# Mutating an antibody Fv against a DUF86 domain-containing protein

The target, a DUF86 domain-containing protein from a Phycisphaerae bacterium: MVTPDDRMDVPIEQLLFLATECVRRAMTWAAMPAEKFARPEVQALAQAEDEFVHTYRTVLRLRAAEVVRVCERIGLRGCTAAMVRDNPFLVVMAIECQLERLHGGRE

The starting Fv: VH: EVQLQQSGTVLARPGASVKMSCEASGYDITQSLMHWVKQRPGQGLEWIGAIWPRRGLTSYIQKFKGKAKLTAVTSTTSVYMELSSLTNEDSAVYYCTLQELLTGDSYWGQGTLVTVSA VL: EIVLTQSPVTLSVTPGDSVSLSCRASRDISSALHWFQQTSHESPRLLIKYASERLSGIPSRFSGSGSGTDFTLSINSVETEDFGMYFCQQGYAMPYTFGGGTKLEIK

Here is the predicted structure of the unmutated complex.
């Protein structure tokens, strides 16, 4: 896992791949059963993961124009910088789905 | 045109489980997040959780963890919610909604009425 | 979780009046605030996404504004079909949450 400073330096495509993993982790934490979530060691780890998710959201917002250019390149129509700034993870999910569609015929 | 068709009214006894369905037409649910929302009579909207059908990942608000279970069958463009250990507090209309990933546009099913009575 | 507080709870008006409905978030949610309308016995429908983007087919008398924590839905010259419930929802972070709603009723 790269640090936040390292994430600012990576190519946008690599950043988007890493952001997809952040989405997966965020949803995993939200699905955790309440009794397990209440444990102190789990709450400490959950807080660290929240900081991590926030970092990726921030970086994607700062690099929104690059995200839009990726959307254009892969044929994902209608992506705007405002969409990326307001909900970058929803855009990341859309990019993943579009990329899989472009490769789906090989499955 | 995106349409969500939900399964019919459920009459259930306390302690039972119910599984309700939501079938999407006019849209590929792998391009969406599917959400479920509860509304008790005369009350507001309560977000239950979501499923990302592409990855099979789910997210629930704390109150519904262990209570609700979301699944998706992408081949039939359907999502399901199972509610377990029903009580009178579960009597409500349950909506499924489709959120387009890129645009955030939202479409709602007609709702499924669940009535739990002894 | 992010709390959304809507005010007023009830707004009684005569057709032709102009009104503003408030939604306040417990933390900065950027512009990831959506407005839904629910008229009698129907499913909610999305009116405005991302604070200010009116959906296709929604009359221009509806407008939204705000960012961060304070958001407003404005209705210029209320019409009879506008009476019902209005809910705000944040789509910034899961778990998503709804405000408690504002009932717009005829005086």
């Amino acid at each position: 896992m790269v640090t936040p400073d390292d994430r600012m330096d990576v190519p946008i495509e690599q950043l988007l791949f890493l952001a997809t993993e952040c989405v997966r982790r965020a949803m995993t934490w939200a699905a955790m059963p309440a009794e397990k979530f209440a444990r102190p060691e789990v709450q400490a780890l959950a807080q660290a993961e929240d900081e991590f998710v926030h970092t990726y959201r921030t970086v994607l917002r700062l690099r929104a124009a690059e995200v839009v250019r990726v959307c254009e390149r892969i044929g994902l129509r209608g992506c705007t910088a405002a969409m990326v700034r307001d909900n970058p993870f929803l855009v990341v999910m859309a990019i993943e789905c579009q990329l899989e569609r472009l490769h789906g015929g090989r499955e | 045109e995106v349409q969500l068709q939900q399964s019919g009214t459920v009459l259930a006894r306390p302690g039972a489980s119910v599984k309700m369905s939501c079938e999407a037409s006019g849209y590929d649910i792998t391009q969406s997040l599917m959400h479920w929302v509860k509304q008790r009579p005369g009350q507001g909207l309560e977000w239950i959780g979501a499923i990302w059908p592409r990855r099979g990942l789910t997210s629930y608000i704390q109150k519904f963890k262990g209570k609700a279970k979301l699944t998706a069958v992408t081949s039939t463009t359907s999502v399901y919610m199972e509610l377990s250990s029903l009580t009178n507090e579960d009597s409500a209309v349950y909506y499924c909604t489709l959120q387009e990933l890129l645009t955030g546009d939202s479409y709602w099913g007609q709702g499924t009425l669940v009535t739990v009575s002894a | 979780e992010i709390v959304l507080t809507q005010s007023p709870v009830t707004l009684s008006v005569t057709p032709g009046d102009s009104v503003s409905l408030s939604c306040r978030a417990s933390r900065d949610i950027s512009s990831a605030l959506h407005w839904f309308q629910q008229t009698s016995h129907e499913s909610p429908r999305l009116l405005i996404k991302y604070a200010s983007e009116r959906l296709s087919g929604i009359p221009s008398r509806f407008s939204g504004s705000g960012s961060g924590t304070d958001f407003t839905l404005s209705i210029n010259s209320v019409e009879t079909e506008d009476f019902g419930m209005y809910f705000c929802q944040q789509g910034y972070a899961m778990p998503y949450t709804f405000g408690g709603g504002t009932k717009l009723e005829i005086k």

The site was mostly helical. The heavy chain covered a hydrophobic patch formed by target M27, L90, M93, A94 and C97, with acidic E96 and E100 at its rim. The light chain met a more polar stretch around target R57, D86 and N87.

Numbering is sequential along each chain. Every structure and change in binding described here was computed, and none was measured. Each mutant was made from the parent, meaning the best design at that point, and replaced it only if predicted to bind better.

## Light-chain M94I

Light-chain M94, in CDR-L3, rested against target M27. With M94I, the predicted association with the target deteriorated. Isoleucine still reached M27, while heavy-chain R55 settled against target E96 and heavy-chain L102 lost target G78. A β-branched residue may have fitted M27 less comfortably than flexible methionine.

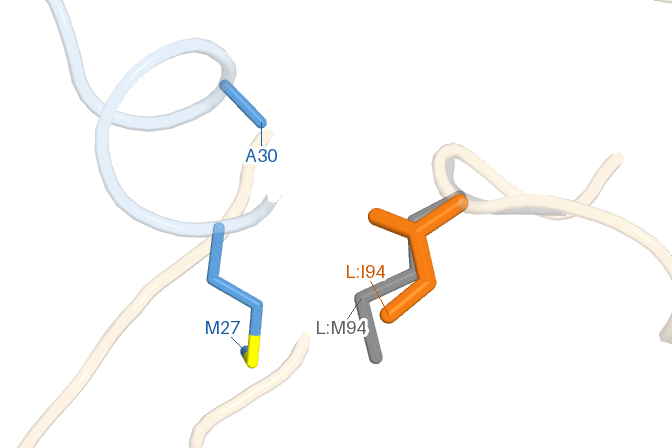
Light-chain M94I beside target M27 and A30, with the old side chain gray, the new one orange and target residues blue. These views use one predicted model apiece and draw its polar contacts as dashes; a bond that most other predictions lack is treated as absent in the text.

## Heavy-chain L101F

Heavy-chain L101, in CDR-H3, lay on target L90, M93 and A94. What L101F did, basically, was reduce predicted binding. The ring kept the same partners, so the local contacts offered no explanation, although heavy-chain K65 lost its packing against target A31 and M32.

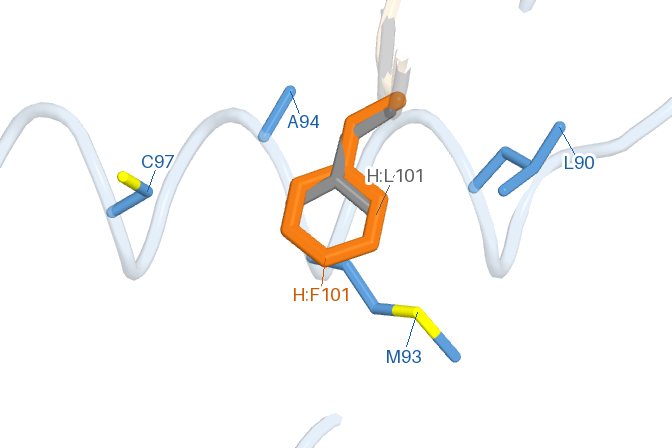
Heavy-chain L101F with target L90, M93, A94 and C97.

## Heavy-chain Q31M

Heavy-chain Q31, in CDR-H1, touched target C97. Under Q31M, computed affinity went up, and this mutant became the parent. Methionine kept C97 and added target A94 and R101, though heavy-chain K65 no longer leaned on target M32. A nonpolar side chain probably suited this largely hydrophobic helix face better than an amide.

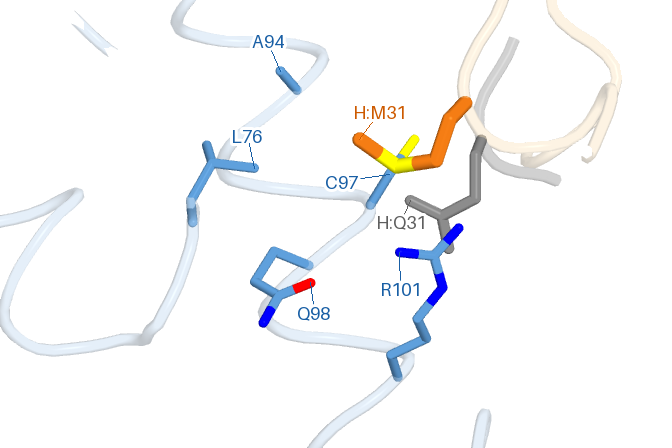
Heavy-chain Q31M with target A94, C97 and R101.

## Light-chain A93R

Light-chain A93, in CDR-L3, had no lasting contact with the target. With A93R, the modelled association weakened. Arginine lay against target D50 and formed a salt bridge, which perhaps did not repay the cost of desolvating the charges and ordering a long side chain.

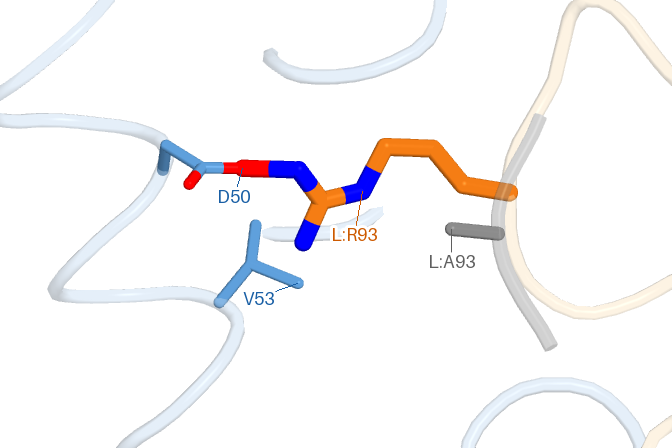
Light-chain A93R with target D50 and V53.

## Heavy-chain R55K

Heavy-chain R55, in CDR-H2, lay against target E96 and formed salt bridges to E96 and E100, close to the positive charge of target R24. What R55K did was boost predicted binding, and the mutation was carried forward. Lysine kept both bridges without the close approach to R24 in this model, while light-chain S30 lost a hydrogen bond to target R61. Reduced repulsion is a possible but tentative explanation.

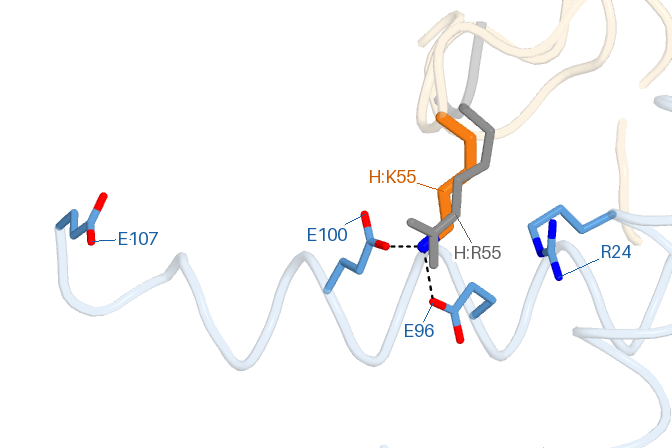
Heavy-chain R55K with target R24, E96 and E100.

## Heavy-chain L57F

Heavy-chain L57, in CDR-H2, sat against target R24 and M27. Under L57F, expected affinity went down. Phenylalanine found no new partners, so I suspect the rigid ring added bulk that this spot could not use.

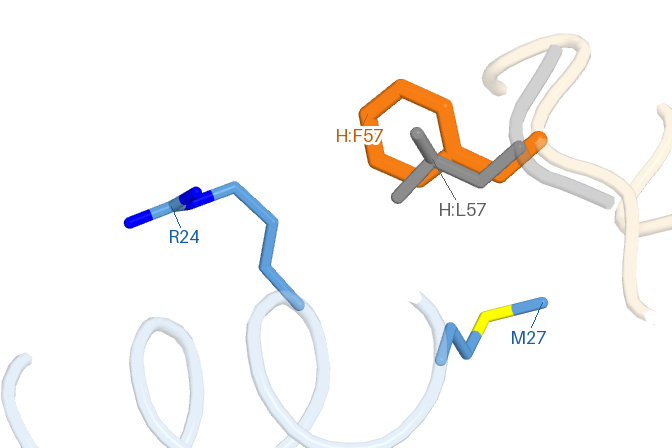
Heavy-chain L57F with target R24 and M27.

## Light-chain A93R on the R55K parent

Light-chain A93 still had no regular target partner when A93R was tried again. This time the predicted association seemed to hold. Arginine only grazed target D50 and V53, and light-chain R27 lost its salt bridge to D50. The two arginines may have competed for one carboxylate.

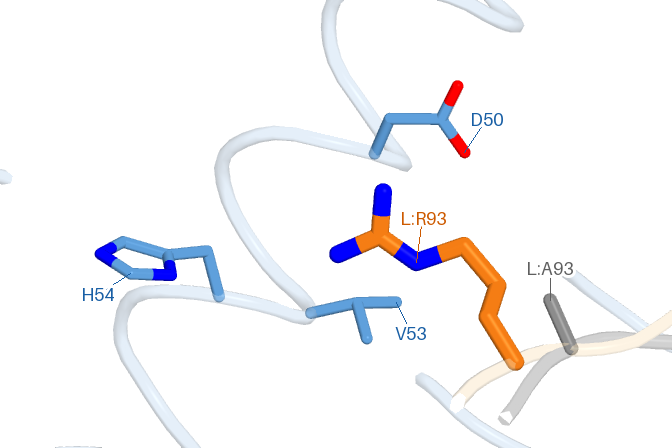
Light-chain A93R with target D50, V53 and H54.

## Heavy-chain D28S

Heavy-chain D28, in CDR-H1, just brushed target R101. D28S basically left computed binding as it was. Serine made no persistent contact, and heavy-chain M31 slipped off R101, suggesting that this edge of the site contributed little.

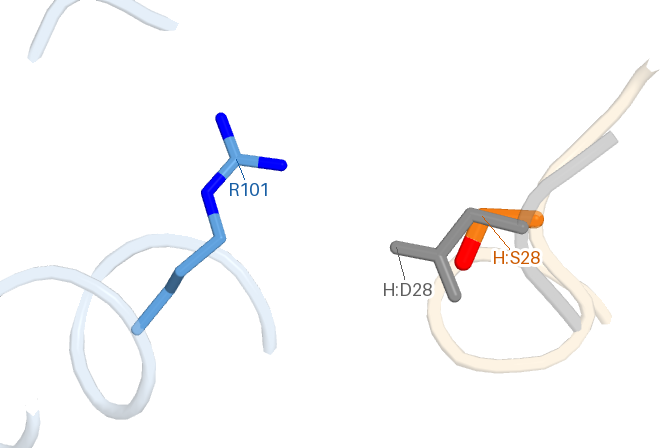
Heavy-chain D28S with target R101.

## Heavy-chain R54Y

Heavy-chain R54, in CDR-H2, lay across target C97 and E100, near the like charge of target R101. Under R54Y, predicted affinity held steady. Tyrosine kept that packing, reached target E96 and hydrogen-bonded to E100. Those gains may only have offset the loss of a positive charge near the acidic rim.

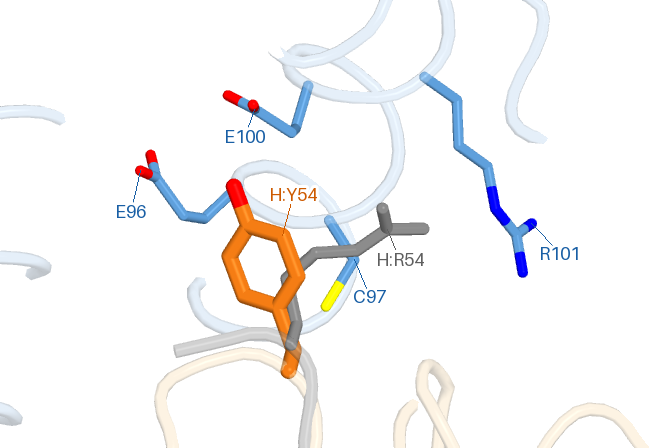
Heavy-chain R54Y with target E96, C97, E100 and R101.

## Light-chain A32L

Light-chain A32, in CDR-L1, made no consistent contact with the target. With A32L, the modelled association improved, giving a new parent. Leucine reached target N87, while heavy-chain Q62 picked up target P33 and light-chain P95 picked up target A30. The longer side chain probably filled a gap, as even a polar residue like asparagine offers surface to pack against.

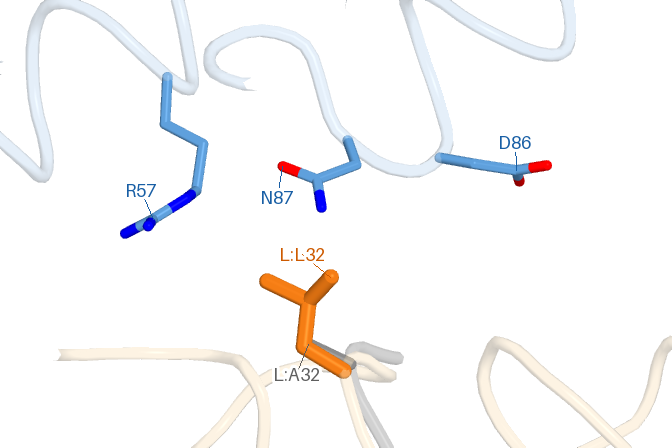
Light-chain A32L with target R57, D86 and N87.

## Heavy-chain T58M

Heavy-chain T58, in CDR-H2, skimmed target M27 and A31. What T58M did was leave predicted binding about where it was. Methionine made the same glancing contacts, so its length apparently went unused. The parent's outlying contacts with target P33 and A30 dropped away.

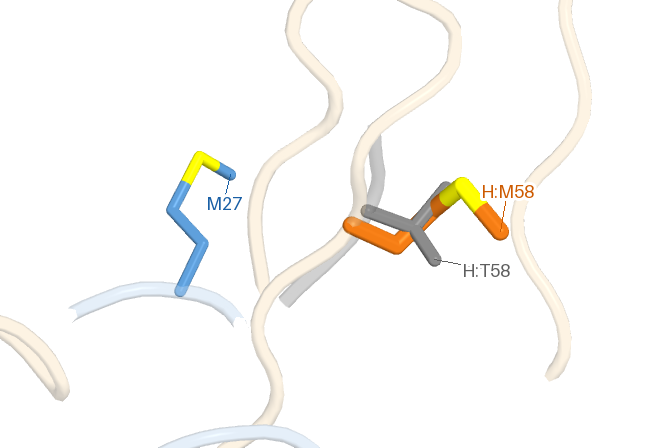
Heavy-chain T58M with target M27.

## Heavy-chain R54D

Heavy-chain R54 still rested on target C97 and E100, near R101. Under the charge reversal R54D, computed affinity stayed level. Aspartate kept only C97, and the outlying contacts with target P33 and A30 were lost. With target E100 and R101 both nearby, either charge probably met a mixture of attraction and repulsion.

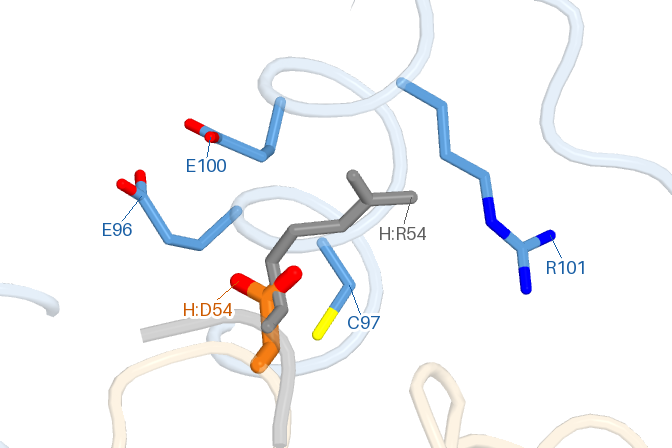
Heavy-chain R54D with target E96, C97, E100 and R101.

## Heavy-chain T103I

Heavy-chain T103, in CDR-H3, made only marginal contact with target M83. With T103I, the predicted association deteriorated sharply. The mutant could not be placed reliably on the target, leaving no contacts to interpret. The threonine hydroxyl might have supported the loop's shape, but that is a guess.

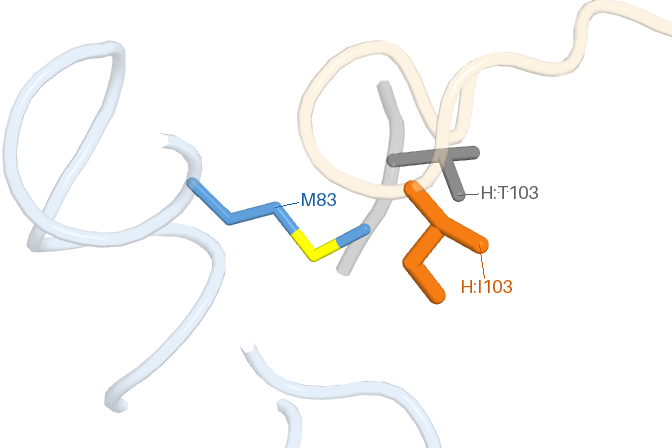
Heavy-chain T103I, overlaid on the parent's pose, with target M83.

## Heavy-chain L101F on the A32L parent

Heavy-chain L101 still covered target L90, M93 and A94. Here L101F left modelled binding essentially unchanged. The ring added target C97 just as heavy-chain M31 lost it, and light-chain L32 gained target R57. The extra bulk seemed mainly to take over a neighbour's contact, and it helped in neither background.

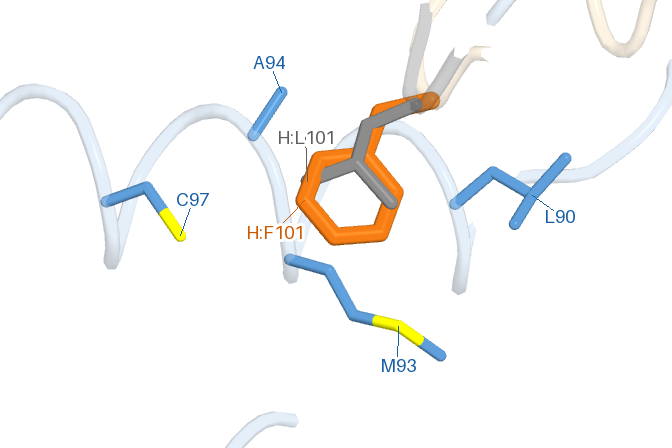
Heavy-chain L101F with target L90, M93, A94 and C97.

## Light-chain Y92E

Light-chain Y92, in CDR-L3, lay against target R57 and hydrogen-bonded to it through both backbone and side chain. Under Y92E, expected affinity held steady. Glutamate kept the backbone bond and replaced the tyrosine's other contacts with a salt bridge to R57, apparently an even trade. The packing at target P33 and A30 was lost.

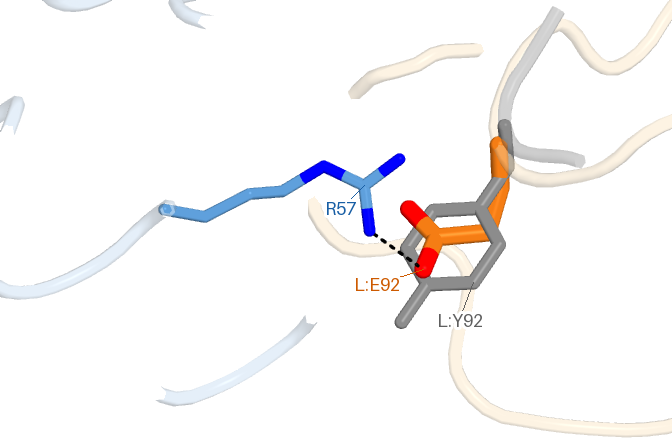
Light-chain Y92E with target R57.

## Heavy-chain L57M

Heavy-chain L57 still contacted target R24 and M27. With L57M, the computed association seemed to hold. Methionine kept both partners, although the contacts with target P33 and A30 again disappeared. A flexible chain could presumably stand in for leucine more easily than the aromatic ring had.

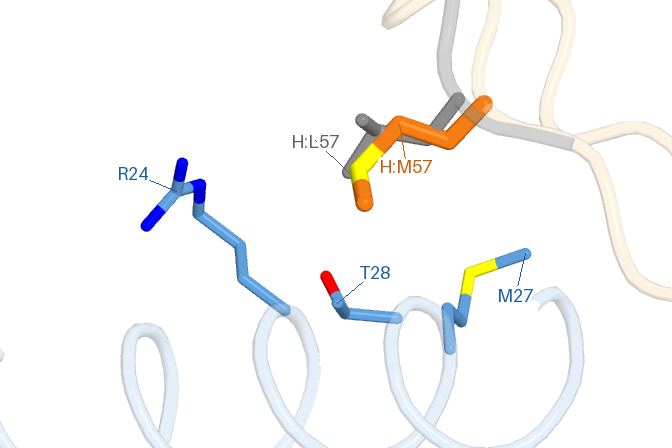
Heavy-chain L57M with target R24, M27 and T28.

## Light-chain Y92R

Y92R replaced the same light-chain tyrosine, with its packing and hydrogen bonds to target R57. The mutation left predicted binding much as it was. Arginine kept the backbone bond and formed a salt bridge to target D50, perhaps offset by repulsion from R57. Light-chain L32 gained contact with R57, while the packing at target P33 and A30 lapsed. The backbone bond, shared by all three residues tried here, may have mattered more than the side chain.

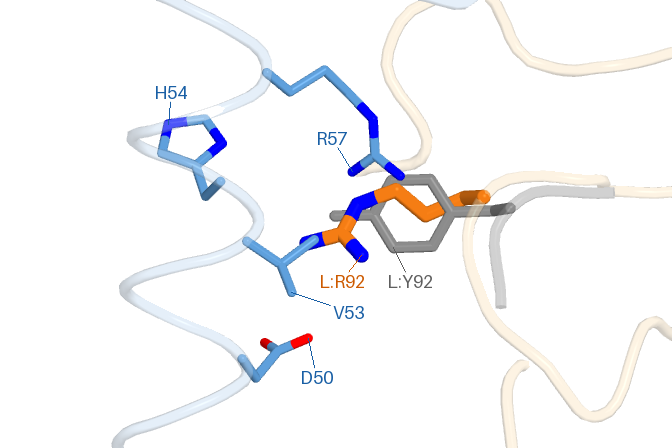
Light-chain Y92R with target D50, V53, H54 and R57.

## Heavy-chain Q31M and R55K with light-chain A32L

The best design carried these three mutations: VH: EVQLQQSGTVLARPGASVKMSCEASGYDITMSLMHWVKQRPGQGLEWIGAIWPRKGLTSYIQKFKGKAKLTAVTSTTSVYMELSSLTNEDSAVYYCTLQELLTGDSYWGQGTLVTVSA VL: EIVLTQSPVTLSVTPGDSVSLSCRASRDISSLLHWFQQTSHESPRLLIKYASERLSGIPSRFSGSGSGTDFTLSINSVETEDFGMYFCQQGYAMPYTFGGGTKLEIK

It was predicted to bind far better than the starting Fv, and its interface was modelled with confidence. Heavy-chain K55 lay near target R24 in this model, so relief of repulsion remained a doubtful explanation for its benefit.

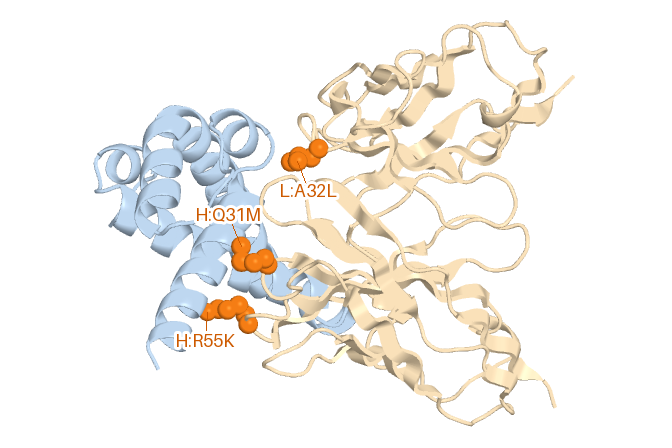
The final complex, with the target pale blue, the binder pale orange and the side chains that differ from the start as orange spheres.

## What the target wants from a binder

The predictions favored aliphatic side chains over the target helix from L90 to C97: methionine at heavy-chain 31 and leucine at 101, alongside heavy-chain L33, W52 and L102, which were never varied. They also favored leucine at light-chain 32 against target N87, and lysine at heavy-chain 55 facing target E96 and E100. Around target M27, they preferred methionine at light-chain 94 and leucine or methionine at heavy-chain 57.

Heavy-chain 54 and light-chain 92 tolerated tyrosine or either charge, and new salt bridges to target D50 or R57 brought no predicted gain. The models argued against phenylalanine at heavy-chain 57 and, less consistently, against phenylalanine at heavy-chain 101 and arginine at light-chain 93. They also disfavored isoleucine at light-chain 94 and, most strongly, in place of heavy-chain T103.